User: The target is a nitrile hydratase beta subunit domain-containing protein from Mycobacteriales, and the binder is an antibody Fv.

Target sequence: MTQYKYAIGDRVTVRDGTSLFHTRTQAFTRGKTGVVVEYRPEWVIPEDEAWGRDTPERGGRLEPFYVVRFRQKDLWPNYTGFDIDTLETEFSEHWLEPAKEEQA

Starting design: VH: QVQLVQSGAEVKKPGASVKVSCKASGYTFTHYNIHWVRQAPGQGLEWMGRINPSVDTTKYAPRLQDRVTMTRDTSTSTVYMELSSLRSEDTAVYYCARFGDTGLDYWGQGTTVTVSS VL: DVVMTQSPLSLPVTLGQPASISCKSSQSLNLGKSLKFLNWFQQRPGQSPRRLIYEASFRDSGVPDRFSGSGSGTDFTLKISRVEAEDVGVYYCMQTFQLPYTFGQGTRLEIK

In silico complex, binder last:
């Protein structure tokens, strides 16, 4: 059974580090905080898939994946849409850290 | 439908311990944190702590940290809250609640714990 | 600890009239521009608390639309547009911004 480090409802921050491979959502989500709203199955991380390591046997690392909800106003400095507008996107577990107020 | 069902009322003497159970159903138990909140007679609500049932990690209110322990059994979808060194001021209704959408979305029915000499 | 202060503590209201409950926090509950870690609960006599509002302004499922939440930073308000007999109970705000999580003192709503 997959162990998920984060529960639904947890606040998480996207790590603000460089990666060998990035999704299109990575740059604008770096350092931003959202809420876990759903799980996805454990899967090979995109960094390994992009280099042909698409199974554990081929060196692919498996991680739990999370759907994280952000408010769009928090993602963009000059957002002109509504305060209630959201964006949901997926992250493997190592891209996420607890929001600072959840840390001891 | 989400349900949290708690164990029955307890009467304890000062210095004893109490262990309250909270059985979850209607959702995937390991996906949500469970929090404990208590309410002394005629008074407001006090947050006691929470447990992540997937990885078995806990956070406790500092006022209770040396007396409270939260555990879980994933095979029965049950969390437990144990409070030790009971005092009369621990007399309260104890609630478990599920944490979702940035707050406590479903609550147990409450367990009355009475501490009297 | 974040101190949550509700007013009024006692709120007698005539049926069909509006009610308004204030909740003030000792520090901002905003994370970023829009995330607000403020919840409202209703506790009817003899019952467990029930969540009404999360993120300051979003109604929980099954909550009548006569309930609305607003506010930001340190100042939050719960409004009931037309009070009904079933609304009798104690209302609590709760912050989930910083551990330990804390509640307001409660506002007792009664029909006069």
């Amino acid at each position: 059974m997959t162990q998920y480090k984060y529960a639904i409802g947890d606040r998480v921050t996207v790590r603000d580090g460089t990666s060998l491979f990035h999704t299109r959502t990575q740059a604008f989500t770096r350092g931003k905080t959202g809420v876990v709203v759903e799980y996805r199955p454990e899967w090979v991380i995109p960094e390994d898939e992009a280099w042909g390591r698409d199974t554990p046997e081929r060196g692919g690392r498996l991680e739990p994946f999370y759907v994280v909800r952000f408010r769009q106003k928090d993602l963009w400095p000059n957002y002109t849409g509504f305060d209630i507008d959201t964006l949901e996107t997926e992250f493997s577990e190592h891209w996420l850290e607890p929001a600072k107020e959840e840390q001891a | 439908q989400v349900q949290l069902v708690q164990s029955g009322a307890e009467v304890k003497k000062p210095g004893a311990s109490v262990k309250v159970s909270c059985k979850a159903s209607g959702y995937t138990f390991t996906h949500y944190n469970i929090h404990w909140v208590r309410q002394a007679p005629g008074q407001g609500l006090e947050w006691m702590g929470r447990i992540n049932p997937s990885v078995d990690t806990t956070k406790y209110a500092p006022r209770l940290q040396d007396r409270v322990t939260m555990t879980r059994d994933t095979s029965t979808s049950t969390v437990y809250m144990e409070l030790s060194s009971l005092r009369s001021e621990d007399t309260a209704v104890y609630y478990c609640a599920r944490f979702g959408d940035t707050g406590l979305d479903y609550w147990g029915q409450g367990t009355t714990v009475t501490v009297s000499s | 600890d974040v101190v949550m202060t509700q007013s009024p503590l006692s709120l007698p209201v005539t049926l069909g009239q509006p009610a308004s409950i204030s909740c003030k926090s000792s520090q901002s509950l905003n994370l970023g521009k829009s995330l607000k870690f403020l919840n409202w609960f209703q506790q009817r006599p003899g019952q467990s608390p029930r969540r009404l509002i999360y993120e300051a302004s979003f109604r929980d499922s099954g909550v009548p639309d006569r309930f609305s939440g607003s506010g930001s930073g340190t100042d939050f308000t719960l409004k009931i547009s037309r009070v009904e007999a079933e609304d009798v109970g104690v209302y609590y705000c709760m912050q989930t911004f910083q551990l330990p999580y804390t509640f307001g003192q409660g506002t007792r709503l009664e029909i006069k």

What does the site look like?

Expert: It spans strand residues A7 to R11, T33, V35, V37, Y39 and R71, with nearby loops and helical stretches such as E101 to Q103. Target residues have no prefix, while H: and L: mark the binder's heavy and light chains, each numbered sequentially. All structures and outcomes here are computed, and none has been tested by experiment.

User: Would you expect H:V55->I, in CDR-H2, to destabilise the complex?

Expert: No, predicted stability stays about the same. The side chain grows by one carbon, but neither this design nor the start settles into a reliable pose. The start remains the best design so far.

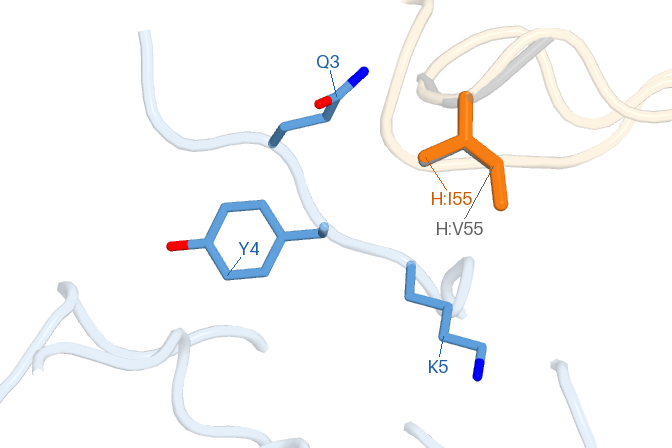
H:V55->I beside Q3, Y4 and K5, with the old side chain gray, the new one orange and target residues blue. Throughout, dashed lines are the polar contacts of just the one model drawn; a bond that most other predictions lack is treated as absent in the text.

User: Would you keep or drop H:R50->F, in CDR-H2?

Expert: Drop it; predicted binding suffers. An aromatic ring replaces a positive charge, though without a trustworthy pose no contact can be blamed.

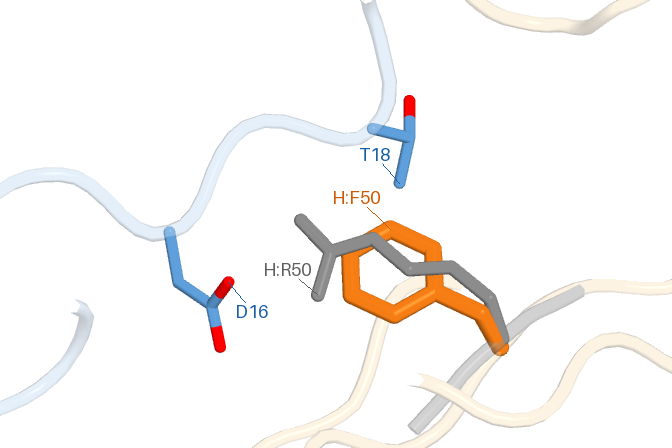
H:R50->F near D16 and T18, with the old binder laid onto the new pose.

User: How would H:H31->F, in CDR-H1, change engagement with the target?

Expert: It weakens predicted engagement, so histidine stays. Phenylalanine lacks histidine's hydrogen-bonding nitrogens, but the pose is too uncertain to say whether that matters.

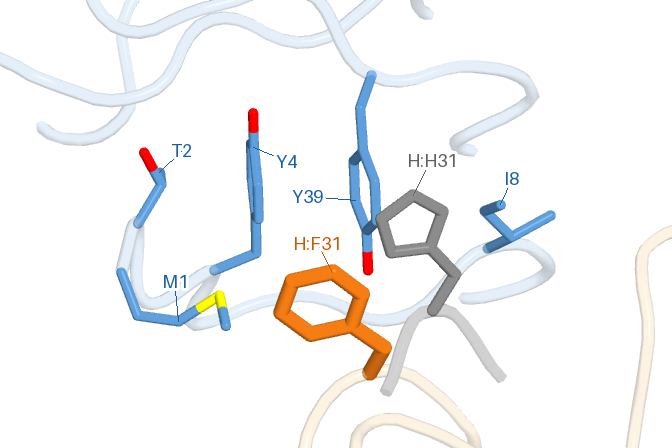
H:H31->F with M1, T2, Y4, I8 and Y39.

User: Would you expect H:D101->P, in CDR-H3, to destabilise the complex?

Expert: No, the complex is predicted to be stabilised, making this the best design so far. A credible pose now emerges, with proline resting against I8. Aspartate's short, charged side chain may be a poor fit beside that hydrophobic residue.

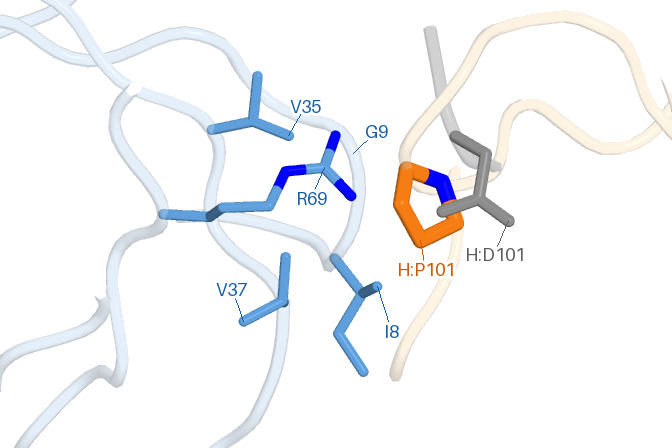
H:D101->P with I8, G9, V35, V37 and R69.

User: Would you keep or drop L:L31->E, in CDR-L1?

Expert: Keep it; predicted binding improves. Leucine only packs against T33. Glutamate retains that contact, hydrogen-bonds to T33 and forms a salt bridge with R11. The charge pairing plausibly outweighs the loss of a hydrogen bond from L:Y101 to R11.

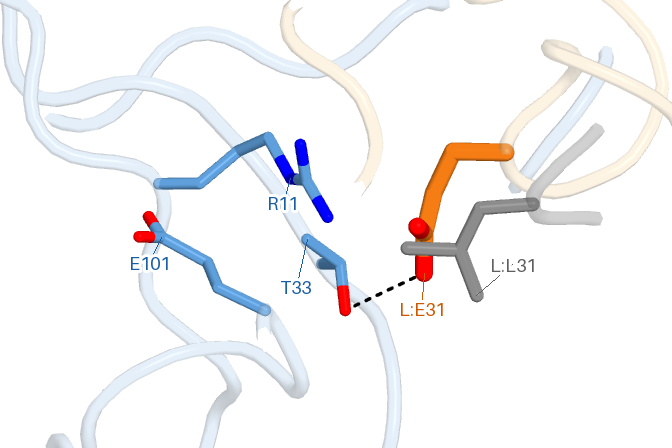
L:L31->E with R11, T33 and E101.

User: How would H:N33->G, in CDR-H1, change engagement?

Expert: It weakens modelled engagement, so asparagine stays. Its hydrogen bond to D10 disappears, and glycine, having no side chain, only grazes A7. H:V55 gains contact with K5, but H:S54 loses its backbone hydrogen bond to Q3. The missing polar contacts probably explain the decline.

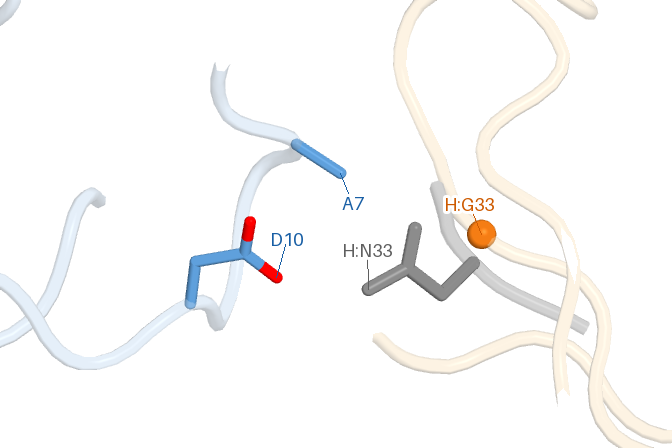
H:N33->G with A7 and D10.

User: Would you expect L:L29->V in CDR-L1, together with L:T96->H in CDR-L3, to destabilise the complex?

Expert: No, predicted stability rises, and both swaps carry forward. Neither leucine nor valine at L:29 holds a steady target contact, and histidine merely brushes R11 and E102, where threonine brushes R11.

Elsewhere, L:F37 now packs against V35, L:F97 against R11 and L:Y101 against E102, while L:E31 loses its hydrogen bond to T33. The benefit may come from repositioned loops, and neither swap can be credited alone.

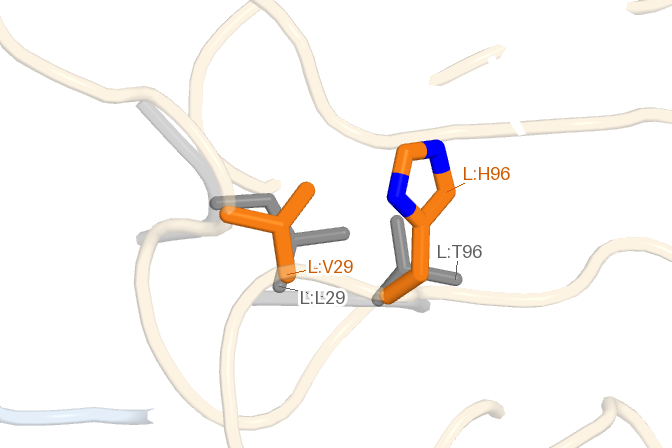
L:T96->H and L:L29->V, with no target residue close enough to be drawn.

User: Would you keep or drop a design combining H:N33->D with L:F97->Y, in CDR-L3?

Expert: Drop it; predicted binding suffers badly, and the pose is no longer reliable. Before the swaps, H:N33 hydrogen-bonds to D10, while L:F97 lies against R11 and E101 and bonds to R11 through its backbone. Aspartate might repel D10, or tyrosine's hydroxyl might fit poorly, but their effects cannot be separated.

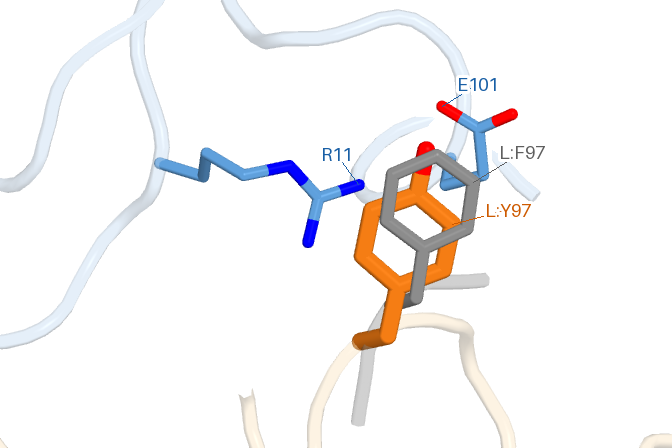
L:F97->Y with R11 and E101.

User: How would L:F97->I alone change engagement?

Expert: It weakens predicted engagement, so phenylalanine stays. The backbone hydrogen bond to R11 survives, but the packing against R11 and E101 goes. So do the H:R50 salt bridge to E102, the L:L99 backbone bond to E101 and the L:Y101 packing against E102. The flat phenyl ring may seat this region better than a branched side chain.

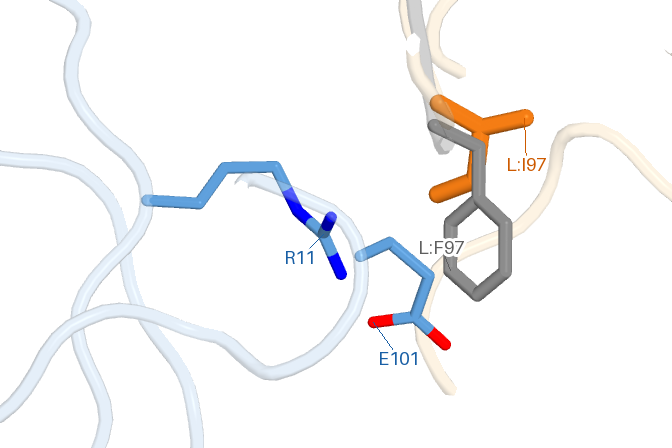
L:F97->I with R11 and E101.

User: Would you expect H:K59->S, in CDR-H2, to destabilise the complex?

Expert: No, computed stability is about the same, and the swap is not carried forward. Lysine only skims E102, Q103 and A104, and serine makes no lasting contact, so there seems little to lose.

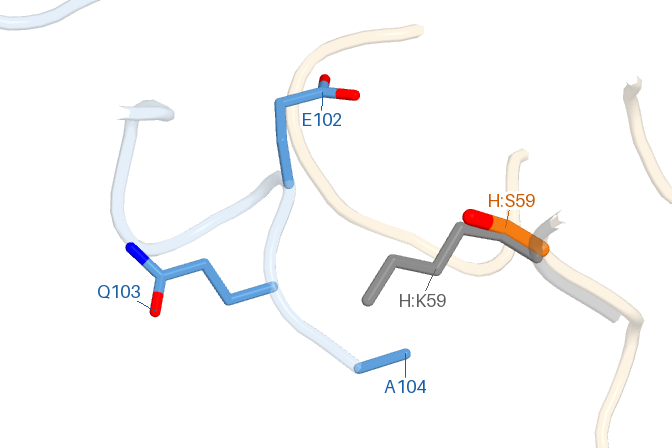
H:K59->S with E102, Q103 and A104.

User: Would you keep or drop H:R50->K?

Expert: Either way; predicted binding hardly shifts. Both side chains form a salt bridge with E102, suggesting that positive charge matters more here than exact shape. The best design so far retains arginine.

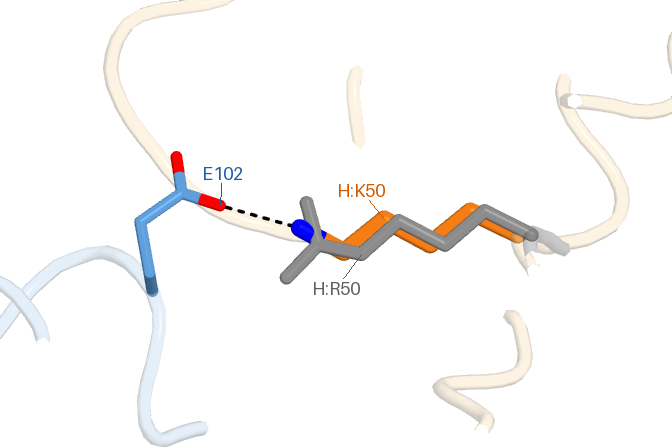
H:R50->K with E102.

User: How would L:F37->L, in CDR-L1, change engagement?

Expert: It strengthens predicted engagement and joins the best design so far. Phenylalanine touches R11 and V35, whereas leucine touches only R11. L:F97 also stops packing against R11, but L:S34 gains a backbone hydrogen bond to R71. The smaller side chain may let the loop settle better, though the contacts don't fully explain the gain.

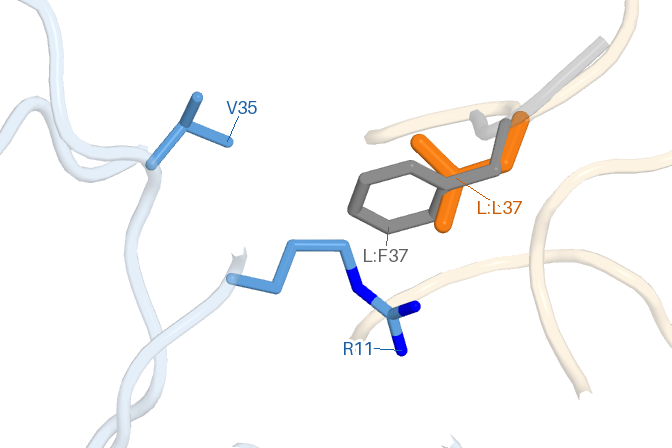
L:F37->L with R11 and V35.

User: Would you expect H:G100->S, in CDR-H3, to destabilise the complex?

Expert: No, modelled stability holds roughly steady, and glycine stays. Both residues scarcely reach I8 and G9. H:P101 gains packing against G9, V35 and V37, perhaps offset by losing the L:S34 bond to R71 and the L:F58 contact with I84.

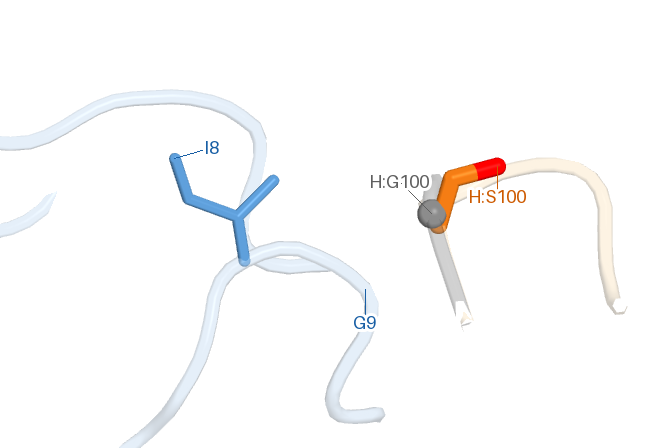
H:G100->S with I8 and G9.

User: Would you keep or drop H:P101->T?

Expert: Either way; expected binding is much the same, so proline remains. Threonine leans on V37 instead of I8, and H:F99 loses contact with G9. One hydrophobic partner seems able to stand in for another.

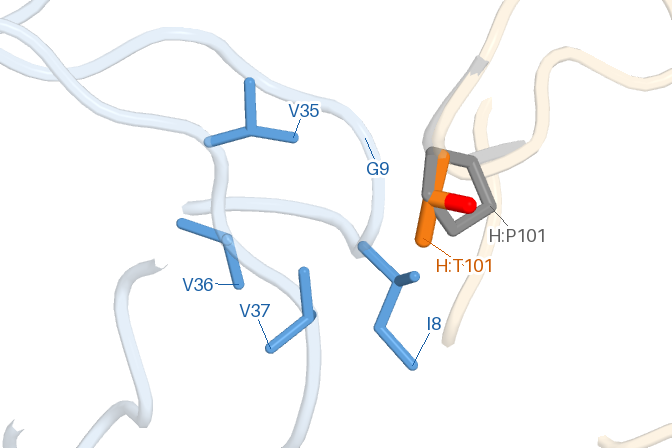
H:P101->T with I8, G9, V35, V36 and V37.

User: How would H:P101->E change engagement?

Expert: It leaves predicted engagement about unchanged and is not adopted. Glutamate trades I8 for V37 and forms a salt bridge with R69, while H:F99 loses its G9 contact. Negative charge is evidently tolerated here, perhaps because glutamate reaches farther than the original aspartate.

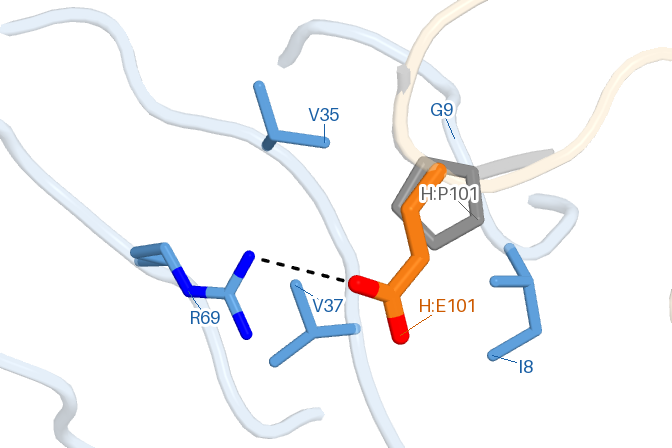
H:P101->E with I8, G9, V35, V37 and R69.

User: Would you expect L:Y101->R, in CDR-L3, to destabilise the complex?

Expert: No, predicted stability is similar, and tyrosine stays. Its hydrogen bond and packing with E102 give way to a salt bridge, and H:P101 gains contact with G9 and V37. However, arginine sits near the positive R11, and H:R50 loses its own bridge to E102, so the changes may cancel.

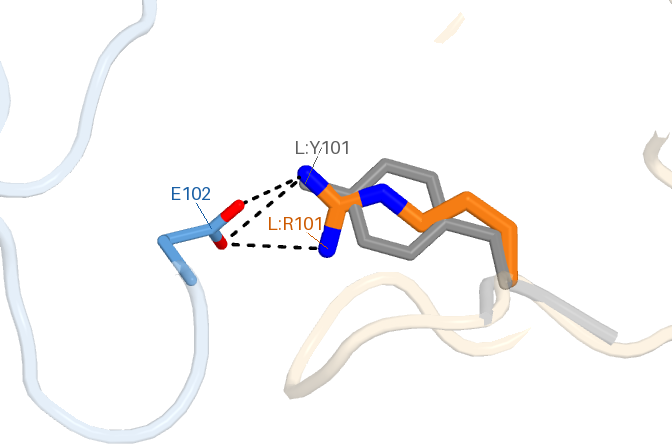
L:Y101->R with E102.

User: Would you keep or drop H:P101->L?

Expert: Either way; computed binding barely moves, so proline stays. Leucine retains the I8 contact and adds V37. That may be balanced by lost contacts between H:F99 and G9, L:S34 and R71, and L:F58 and I84.

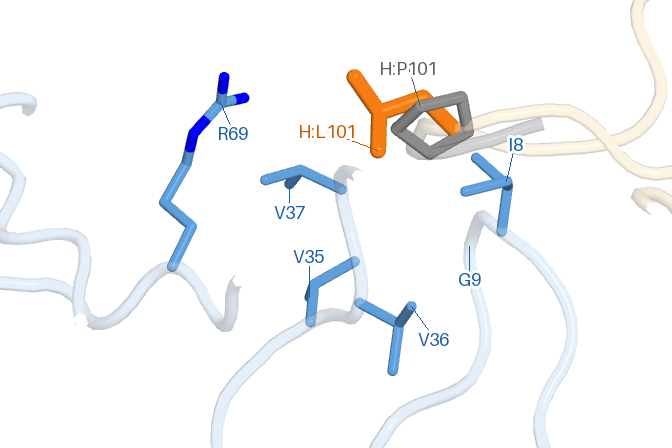
H:P101->L with I8, G9, V35, V36, V37 and R69.

User: Which design is best overall?

Expert: The one carrying H:D101->P, L:L31->E, L:L29->V, L:T96->H and L:F37->L. It is predicted to bind far better than the start, with a confidently modelled interface.

Its sequence: VH: QVQLVQSGAEVKKPGASVKVSCKASGYTFTHYNIHWVRQAPGQGLEWMGRINPSVDTTKYAPRLQDRVTMTRDTSTSTVYMELSSLRSEDTAVYYCARFGPTGLDYWGQGTTVTVSS VL: DVVMTQSPLSLPVTLGQPASISCKSSQSVNEGKSLKLLNWFQQRPGQSPRRLIYEASFRDSGVPDRFSGSGSGTDFTLKISRVEAEDVGVYYCMQHFQLPYTFGQGTRLEIK

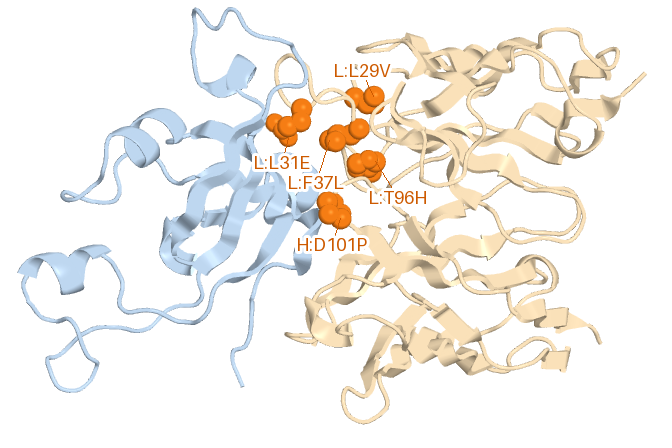
The whole final complex, with the target pale blue, the binder pale orange and side chains that differ from the start as orange spheres.

User: What does this target want from a binder?

Expert: The predictions favor complementary charges and polar partners: glutamate at L:31 for R11, arginine or lysine at H:50 for E102, and asparagine at H:33 for D10. For packing, they favor phenylalanine at L:97 against E101 and leucine at L:37 against R11. At H:101, proline, threonine, glutamate and leucine fare alike, each touching I8 or V37. L:V29 and L:H96 are supported only as a pair.

The modelled interface also rests on backbone hydrogen bonds from H:H31 to I8 and L:L99 to E101, and a salt bridge from L:E55 to R71.

The predictions argue against aspartate at H:101, glycine at H:33, isoleucine at L:97 and especially H:N33->D combined with L:F97->Y. Phenylalanine at H:31 or H:50 is also disfavored, though that evidence comes from uncertain poses. An added contact is no sure gain when it costs others across the interface.